Student: The target is a RelE/StbE family type II toxin-antitoxin mRNA interferase toxin from Verrucomicrobiota.

Target sequence: MIFRRAVRFKREFKALPPDIQRVARAKFALFSSNWRHPSLRYHKLEGLTWHGHQVFDLWVTEHYRVLFVIDHDVIVSFSIGPHGIVSK

Starting nanobody: QVQLQESGGGLVQAGGSLRVSCAASGRTSSILVMAWFRQAPGKEREFLAAMAGDKPLAYGDSVRGRFTISRDYAKNSVDLQLDGLRPEDTAVYYCAAYLDRSKSDPFQFKVYWGQGTQVTVSS

Backbone model:
């Protein structure tokens, strides 16, 4: 599995509080190494697509999420940030 | 470089408890995540728990409530307390450390693995 990050994700990550950046990097390290084992909580976001692909979220914390899509053997993380309210 | 040594495995009866420890040496201040995994013969490696800094980061769904990750500062180790053990918990338990691979990309990581410690749970 190949992990890539969009320009939007990189910009949004740099704008996060430093403690959230640390947790996000820790969660991504686990996710990128163990994505096949779903104990690392990520969820399908029904009805949401990005460039024609189904959007998923990965919980960084209760209030911060990574948004990504899966295209064959590539996972593209395209956004990270607070969702404002509890995301499903 | 980081070197990891697991210990505390052994034979225990169902319902019993064990504590496995992961001692790290080398560039330990650079470790972002310490994690525990296990693997039984013929099965995929399973995520159990992870710690970032002084706080638990995540637990695997199958072990939530039974296993507890903690840091032992006196031993400079990350431990996994295994409670309510069952025969299906029989596996080699592995420790892993995640470090930065690149100064320019904060999402490139190196992973170092220990050699593992056997946990065997008899019925």
């Amino acid at each position: 599995m190949i992990f890539r990050r969009a320009v939007r994700f990189k910009r949004e990550f740099k704008a996060l509080p430093p403690d959230i950046q640390r947790v996000a990097r820790a969660k991504f390290a686990l996710f990128s190494s163990n994505w096949r084992h779903p104990s690392l909580r990520y969820h399908k976001l029904e009805g949401l697509t990005w460039h024609g692909h189904q959007v998923f979220d990965l919980w960084v914390t209760e209030h911060y999420r990574v948004l990504f899509v899966i295209d064959h053997d590539v996972i593209v993380s395209f956004s990270i940030g607070p969702h404002g309210i509890v995301s499903k | 470089q980081v070197q990891l040594q697991e210990s505390g495995g052994g034979l225990v009866q169902a319902g019993g408890s064990l504590r496995v420890s992961c001692a790290a040496s080398g560039r330990t201040s650079s470790i972002l995540v310490m994690a525990w995994f296990r693997q039984a013969p013929g099965k995929e490696r399973e995520f159990l728990a992870a710690m970032a800094g002084d706080k638990p980061l995540a637990y695997g769904d199958s072990v939530r409530g039974r296993f507890t990750i903690s840091r032992d500062y006196a031993k400079n180790s990350v431990d996994l307390q295994l409670d309510g053990l069952r025969p299906e918990d029989t596996a080699v338990y592995y420790c892993a450390a995640y470090l930065d691979r690149s100064k320019s990309d904060p999402f490139q990581f190196k992973v170092y693995w220990g050699q593992g410690t056997q946990v065997t749970v008899s019925s």

Tutor: All structures and binding effects here are computed predictions, not laboratory measurements.

Student: Numbering each chain sequentially, what do the nanobody mutations Leu57→Ile and Phe107→Val do?

Tutor: The variant is predicted to bind more weakly. In the starting design, CDR2's Leu57 rests against target Ala26, Lys27 and Leu30, while CDR3's Phe107 meets target Arg5, Phe9, Phe13, Arg25 and Phe28. The variant cannot be placed reliably, so neither mutation can be singled out.

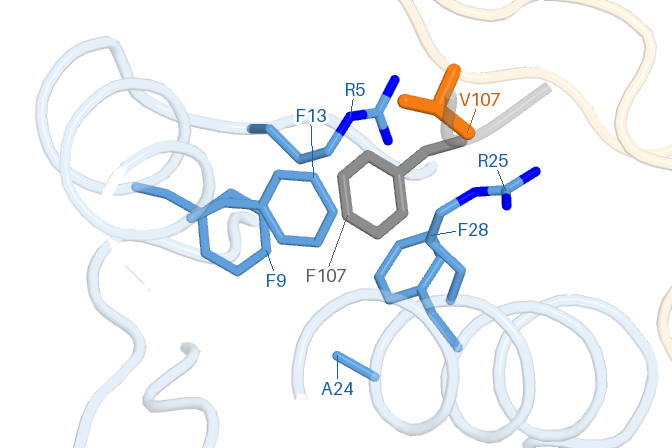
Phe107→Val overlaid on the earlier pose near target Phe9, Phe13 and Phe28, with the old side chain gray, the new orange and target residues blue. Dashes in these pictures mark polar contacts in a single prediction; the text goes by what most predictions agree on, which may be fewer bonds.

Student: What about Ala52→Met with Tyr98→Arg?

Tutor: Computed binding drops sharply. CDR2's Ala52 only grazes target Ala26, but CDR3's Tyr98 covers target Ala29, Leu30 and Ser33 and hydrogen-bonds to Asn34. A charge may suit that uncharged patch poorly, though no dependable pose emerges.

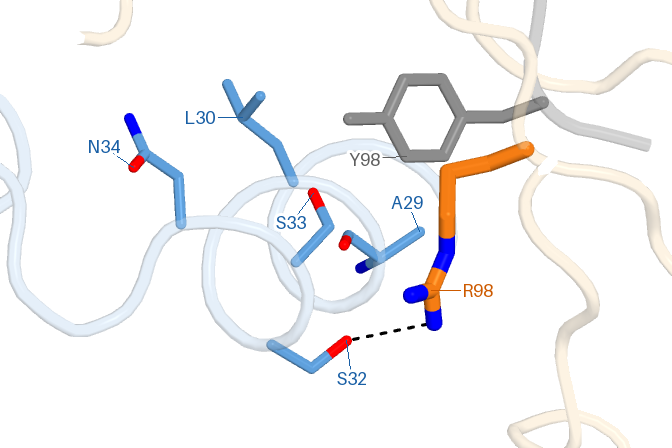
Tyr98→Arg beside target Ala29, Leu30, Ser33 and Asn34.

Student: And Met34→Thr with Pro106→Tyr?

Tutor: The modelled interface improves, making this the incumbent, or best design so far. Binder position 34, in CDR1, has no stable contact either way. Pro106 lay against target Arg25, whereas Tyr106 meets Ile2 and Arg4. Binder Asp105 switches its salt bridge from target Arg5 to Lys10 and gains a backbone hydrogen bond with Arg5. Removing proline may let CDR3 pair with the target's strand, although neither mutation is tested alone.

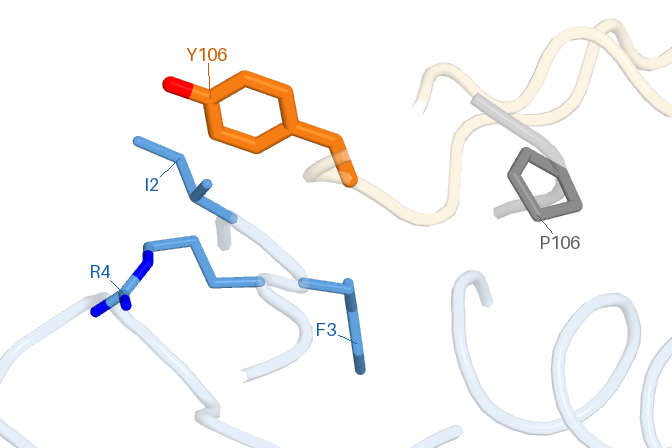
Pro106→Tyr near target Ile2, Phe3 and Arg4, with the old binder overlaid on the new pose.

Student: How do Gly53→Phe and Tyr59→Arg fare in CDR2?

Tutor: They are predicted to diminish binding. Position 53 stays clear of the target, and Arg59, like the tyrosine, just brushes target Ser39. Binder Asp61 loses contact with that serine, but this explains little.

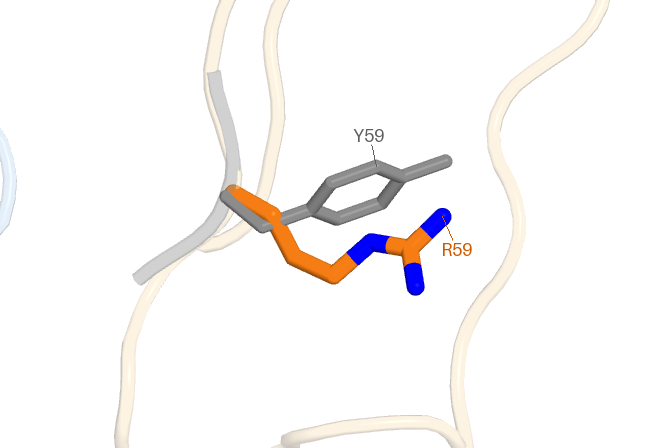
Tyr59→Arg, with no target residue close enough to draw.

Student: What happens with Leu57→Ile and Asp100→Ala?

Tutor: The pair is predicted to be very harmful, and its placement is uncertain. Leu57 sits against target Ala26 and Lys27, which a differently branched side chain may fit poorly. Alanine also cannot form the salt bridge between CDR3's Asp100 and target Arg25.

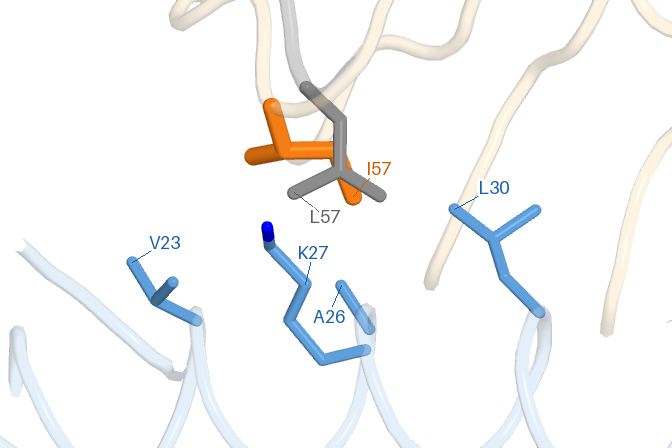
Leu57→Ile beside target Ala26, Lys27 and Leu30.

Student: Leu32→Phe with Tyr59→Phe?

Tutor: Computed binding goes down. In CDR1, Phe32 keeps leucine's contacts with target Arg25 and Ala26 and adds Ala29. However, binder Phe59 and Asp61 both lose touch with target Ser39, so the extra contact brings no net benefit.

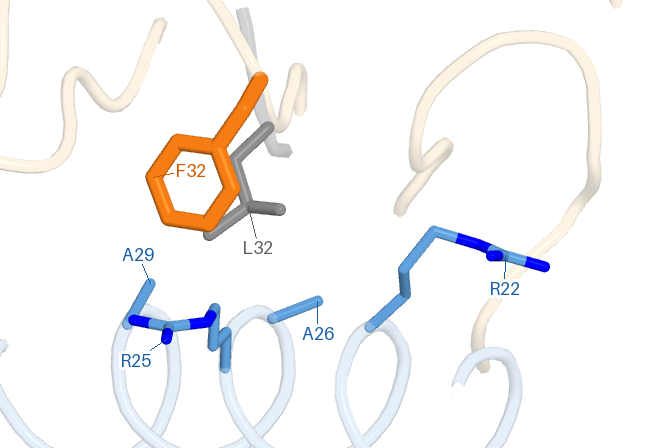
Leu32→Phe near target Arg25, Ala26 and Ala29.

Student: What comes of Gly53→Thr and Leu57→Arg?

Tutor: The modelled interface deteriorates. Thr53, like glycine, makes no lasting contact. Arg57 trades leucine's packing for glancing contact with target Val23 and Lys27, perhaps because arginine and lysine repel.

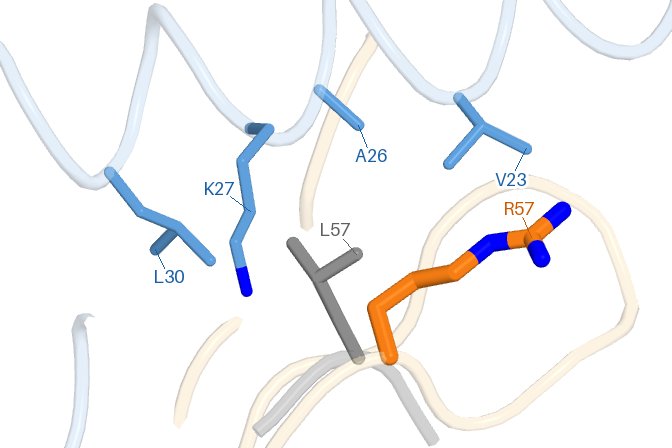
Leu57→Arg beside target Val23, Ala26 and Lys27.

Student: And Ser102→Asn with Phe107→Ser in CDR3?

Tutor: This variant is predicted to bind far more weakly, with no trustworthy pose. Ser102 only skims target Arg5. Phe107, though, now hydrogen-bonds backbone to backbone with target Phe3 and nestles among Phe3, Arg5, Phe9 and Phe28. Small, polar serine probably serves that oily patch badly.

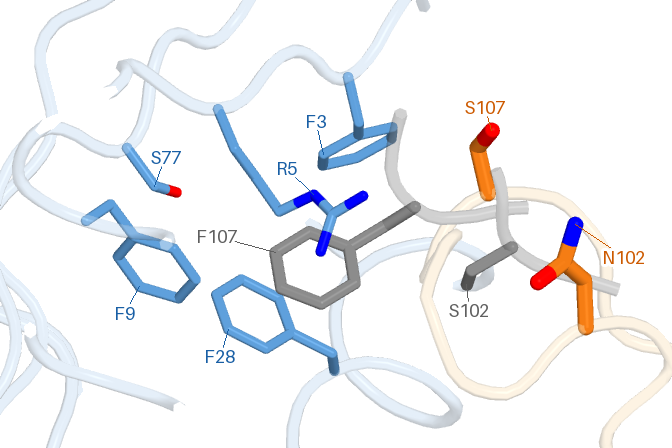
Phe107→Ser and Ser102→Asn near target Phe3, Arg5, Phe9 and Phe28.

Student: What do Asp100→Asn and Lys103→Asp do?

Tutor: Computed binding falls steeply. Asn100 reduces the salt bridge with target Arg25 to a hydrogen bond, and Asp103 loses lysine's backbone hydrogen bond to target Arg5. Binder Asp105 also lets go of target Arg5 and Lys10, suggesting a wider disturbance of CDR3.

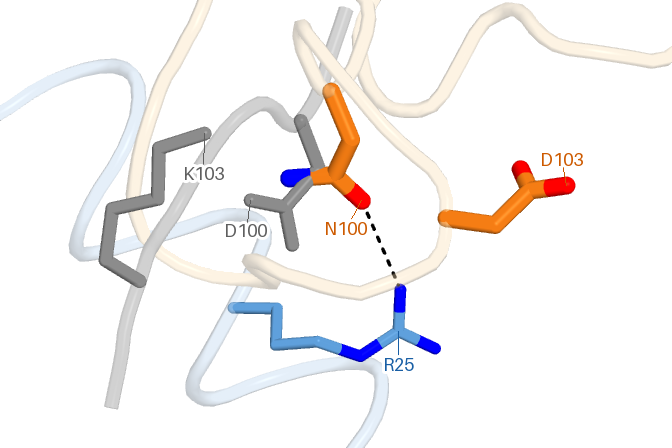
Asp100→Asn and Lys103→Asp, with target Arg25.

Student: How about Ala52→Leu and Phe109→Gly?

Tutor: The modelled interface deteriorates greatly. Leu52 reaches target Arg22, Val23 and Ala26, well beyond alanine. But glycine gives up CDR3 Phe109's contacts with target Phe28, Ala29 and Ser32, and binder Lys103 and Asp105 lose their polar links. The ring may both cover the helix and brace the loop.

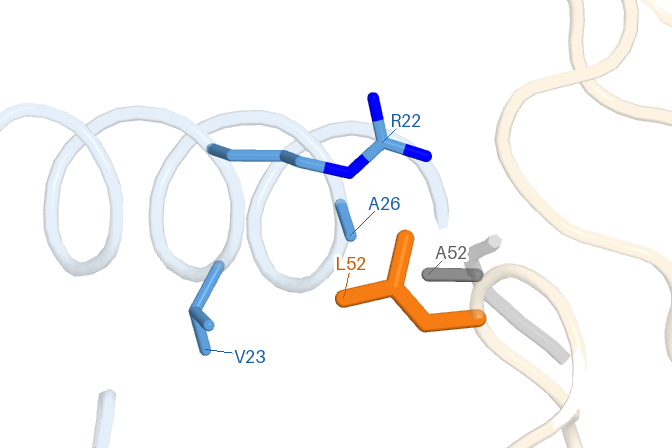
Ala52→Leu beside target Arg22, Val23 and Ala26.

Student: Tyr98→Phe with Ser104→Gln?

Tutor: Together they are predicted to be harmful. Phe98 stays against target Ala29 and Ser33 and adds Leu30, but lacks the hydroxyl for tyrosine's hydrogen bond, now to Ser33. Gln104 loses serine's hydrogen bonds to target Arg5 and Lys10. Either loss could matter.

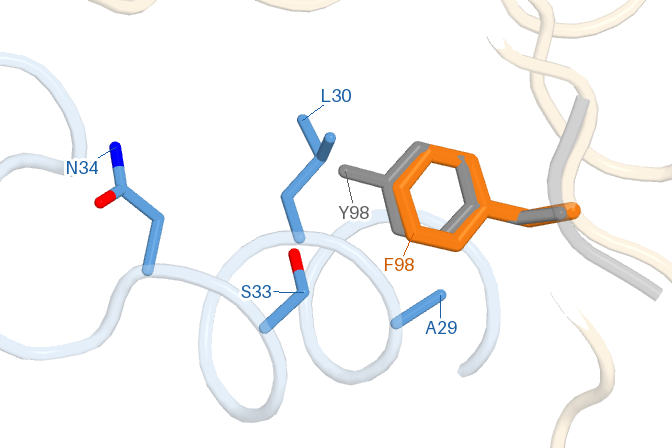
Tyr98→Phe near target Ala29, Leu30 and Ser33.

Student: What about Ala52→Leu with Phe107→Val?

Tutor: This variant is predicted to bind more tightly and becomes the incumbent. Leu52 again spans target Arg22, Val23 and Ala26. Val107 loses target Phe9 but keeps Phe3, Arg5, Phe28 and the backbone bond to Phe3. Binder Asp105's salt bridge to target Lys10 disappears, as does Lys103's bond to Arg5. Both mutations appeared in earlier failures with other partners, so those setbacks did not rule them out. Added hydrophobic packing plausibly helps, but the credit cannot be divided.

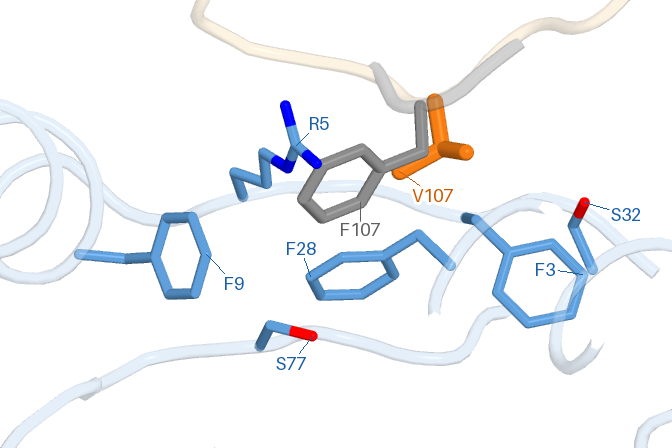
Phe107→Val beside target Phe3, Arg5, Phe9 and Phe28.

Student: And Gly53→Asn with Tyr106→Pro?

Tutor: Computed binding goes down sharply, and the pose is unreliable. Both original residues touch only lightly, Gly53 at target Arg22 and Tyr106 at Phe3, Arg4 and Arg5. Shape may matter more here, since proline could restrict the backbone between binder residues 105 and 107, which both bond to the target's strand.

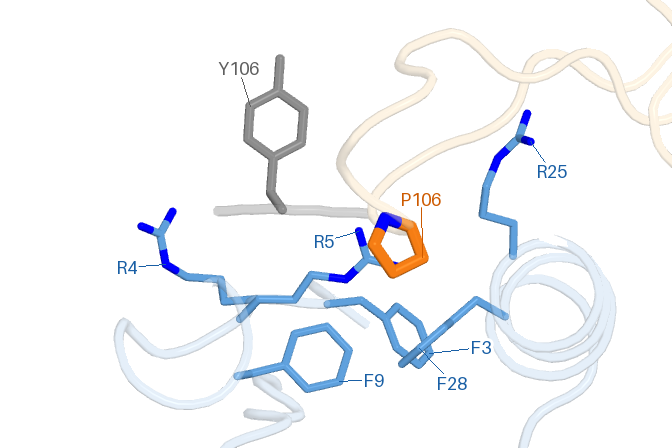
Tyr106→Pro overlaid on the earlier pose near target Phe3, Arg4 and Arg5.

Student: How do Leu32→Met and Tyr98→Phe fare?

Tutor: They are predicted to diminish binding greatly. Met32 adds target Ala26 to leucine's Arg25 contact, and Phe98 adds target Leu30. Yet the hydrogen bond to target Ser33 vanishes again, along with binder Asp105's backbone bond to Arg5. The added packing seems a poor exchange.

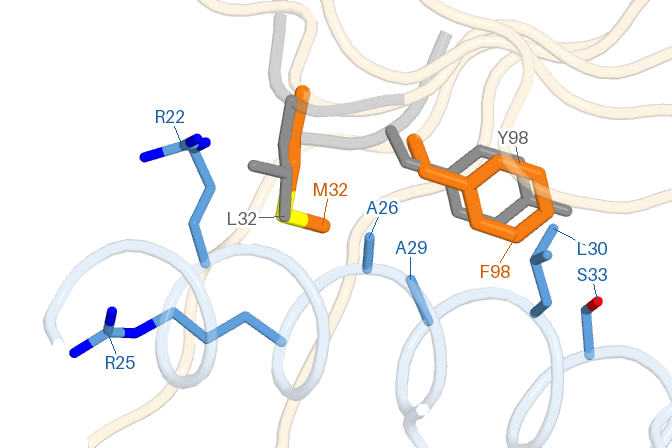
Tyr98→Phe and Leu32→Met near target Arg25, Ala26, Leu30 and Ser33.

Student: Leu57→Val with Asp105→Tyr?

Tutor: The modelled interface becomes much worse. Tyr105 keeps the backbone bond to target Arg5 and gains Val7 and Lys10, but removes a negative charge near basic residues. Shorter Val57 loses target Leu30 and scarcely reaches Ala26 and Lys27. Both changes could contribute.

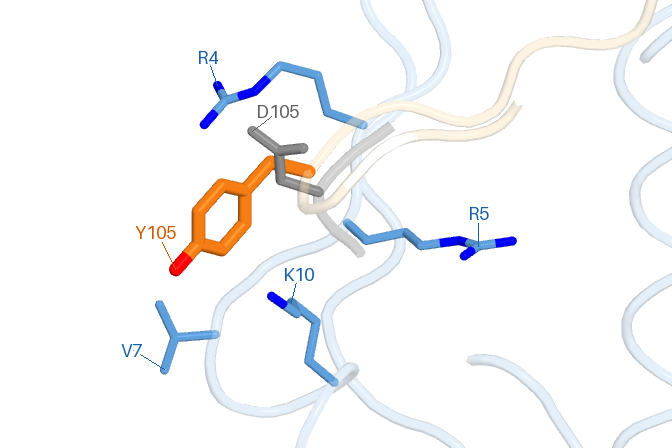
Asp105→Tyr beside target Arg5, Val7 and Lys10.

Student: What of Tyr59→Met and Ser102→Gln?

Tutor: Much weaker binding is predicted. Their faint contacts, with target Ser39 and Arg5 respectively, disappear. Binder Asp105 also loses its backbone bond to Arg5, and Val107 its packing against Phe3, so the damage may be indirect.

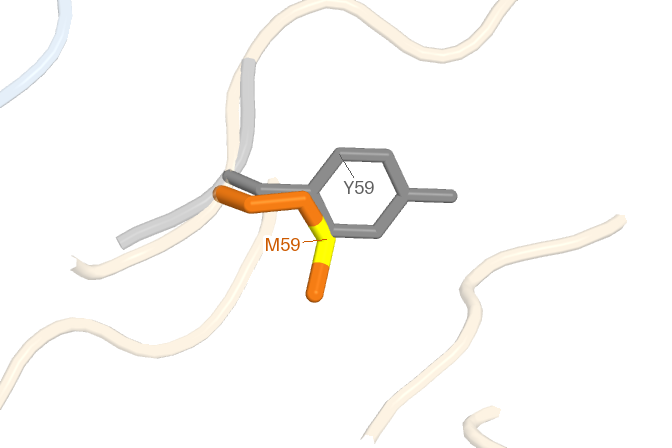
Tyr59→Met, with no target residue near enough to show.

Student: Which design comes out best?

Tutor: The one carrying Met34→Thr, Ala52→Leu, Pro106→Tyr and Phe107→Val. It is predicted to bind far more tightly than the start, with moderate confidence in the modelled interface.

Final sequence: QVQLQESGGGLVQAGGSLRVSCAASGRTSSILVTAWFRQAPGKEREFLAAMLGDKPLAYGDSVRGRFTISRDYAKNSVDLQLDGLRPEDTAVYYCAAYLDRSKSDYVQFKVYWGQGTQVTVSS

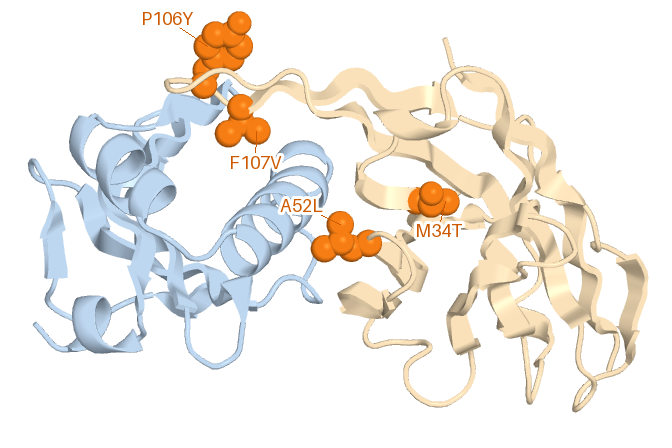
The final complex, target pale blue and binder pale orange, with side chains that differ from the start as orange spheres.

Student: What does this target want from a binder?

Tutor: The predictions favor hydrophobic cover along the target helix from Arg22 to Ser33, supplied by binder Leu32, Val33, Phe47, Leu52, Leu57 and Phe109. They also favor two polar anchors: acidic Asp100 against target Arg25, and Tyr98, whose ring lies on the helix and whose hydroxyl can bond to Ser33. CDR3 does best with backbone bonds from binder positions 105 and 107 to target Arg5 and Phe3, and with a hydrophobic side chain at 107, where valine can suffice.

Because mutations came in pairs, the cautions are inferences. In the binder, avoid proline at 106, serine at 107, glycine at 109, neutralizing Asp100, and replacing Leu57 or Tyr98. Even the peripheral Gly53, Tyr59 and Ser102 are best left alone, since every variant changing them is predicted to bind more weakly.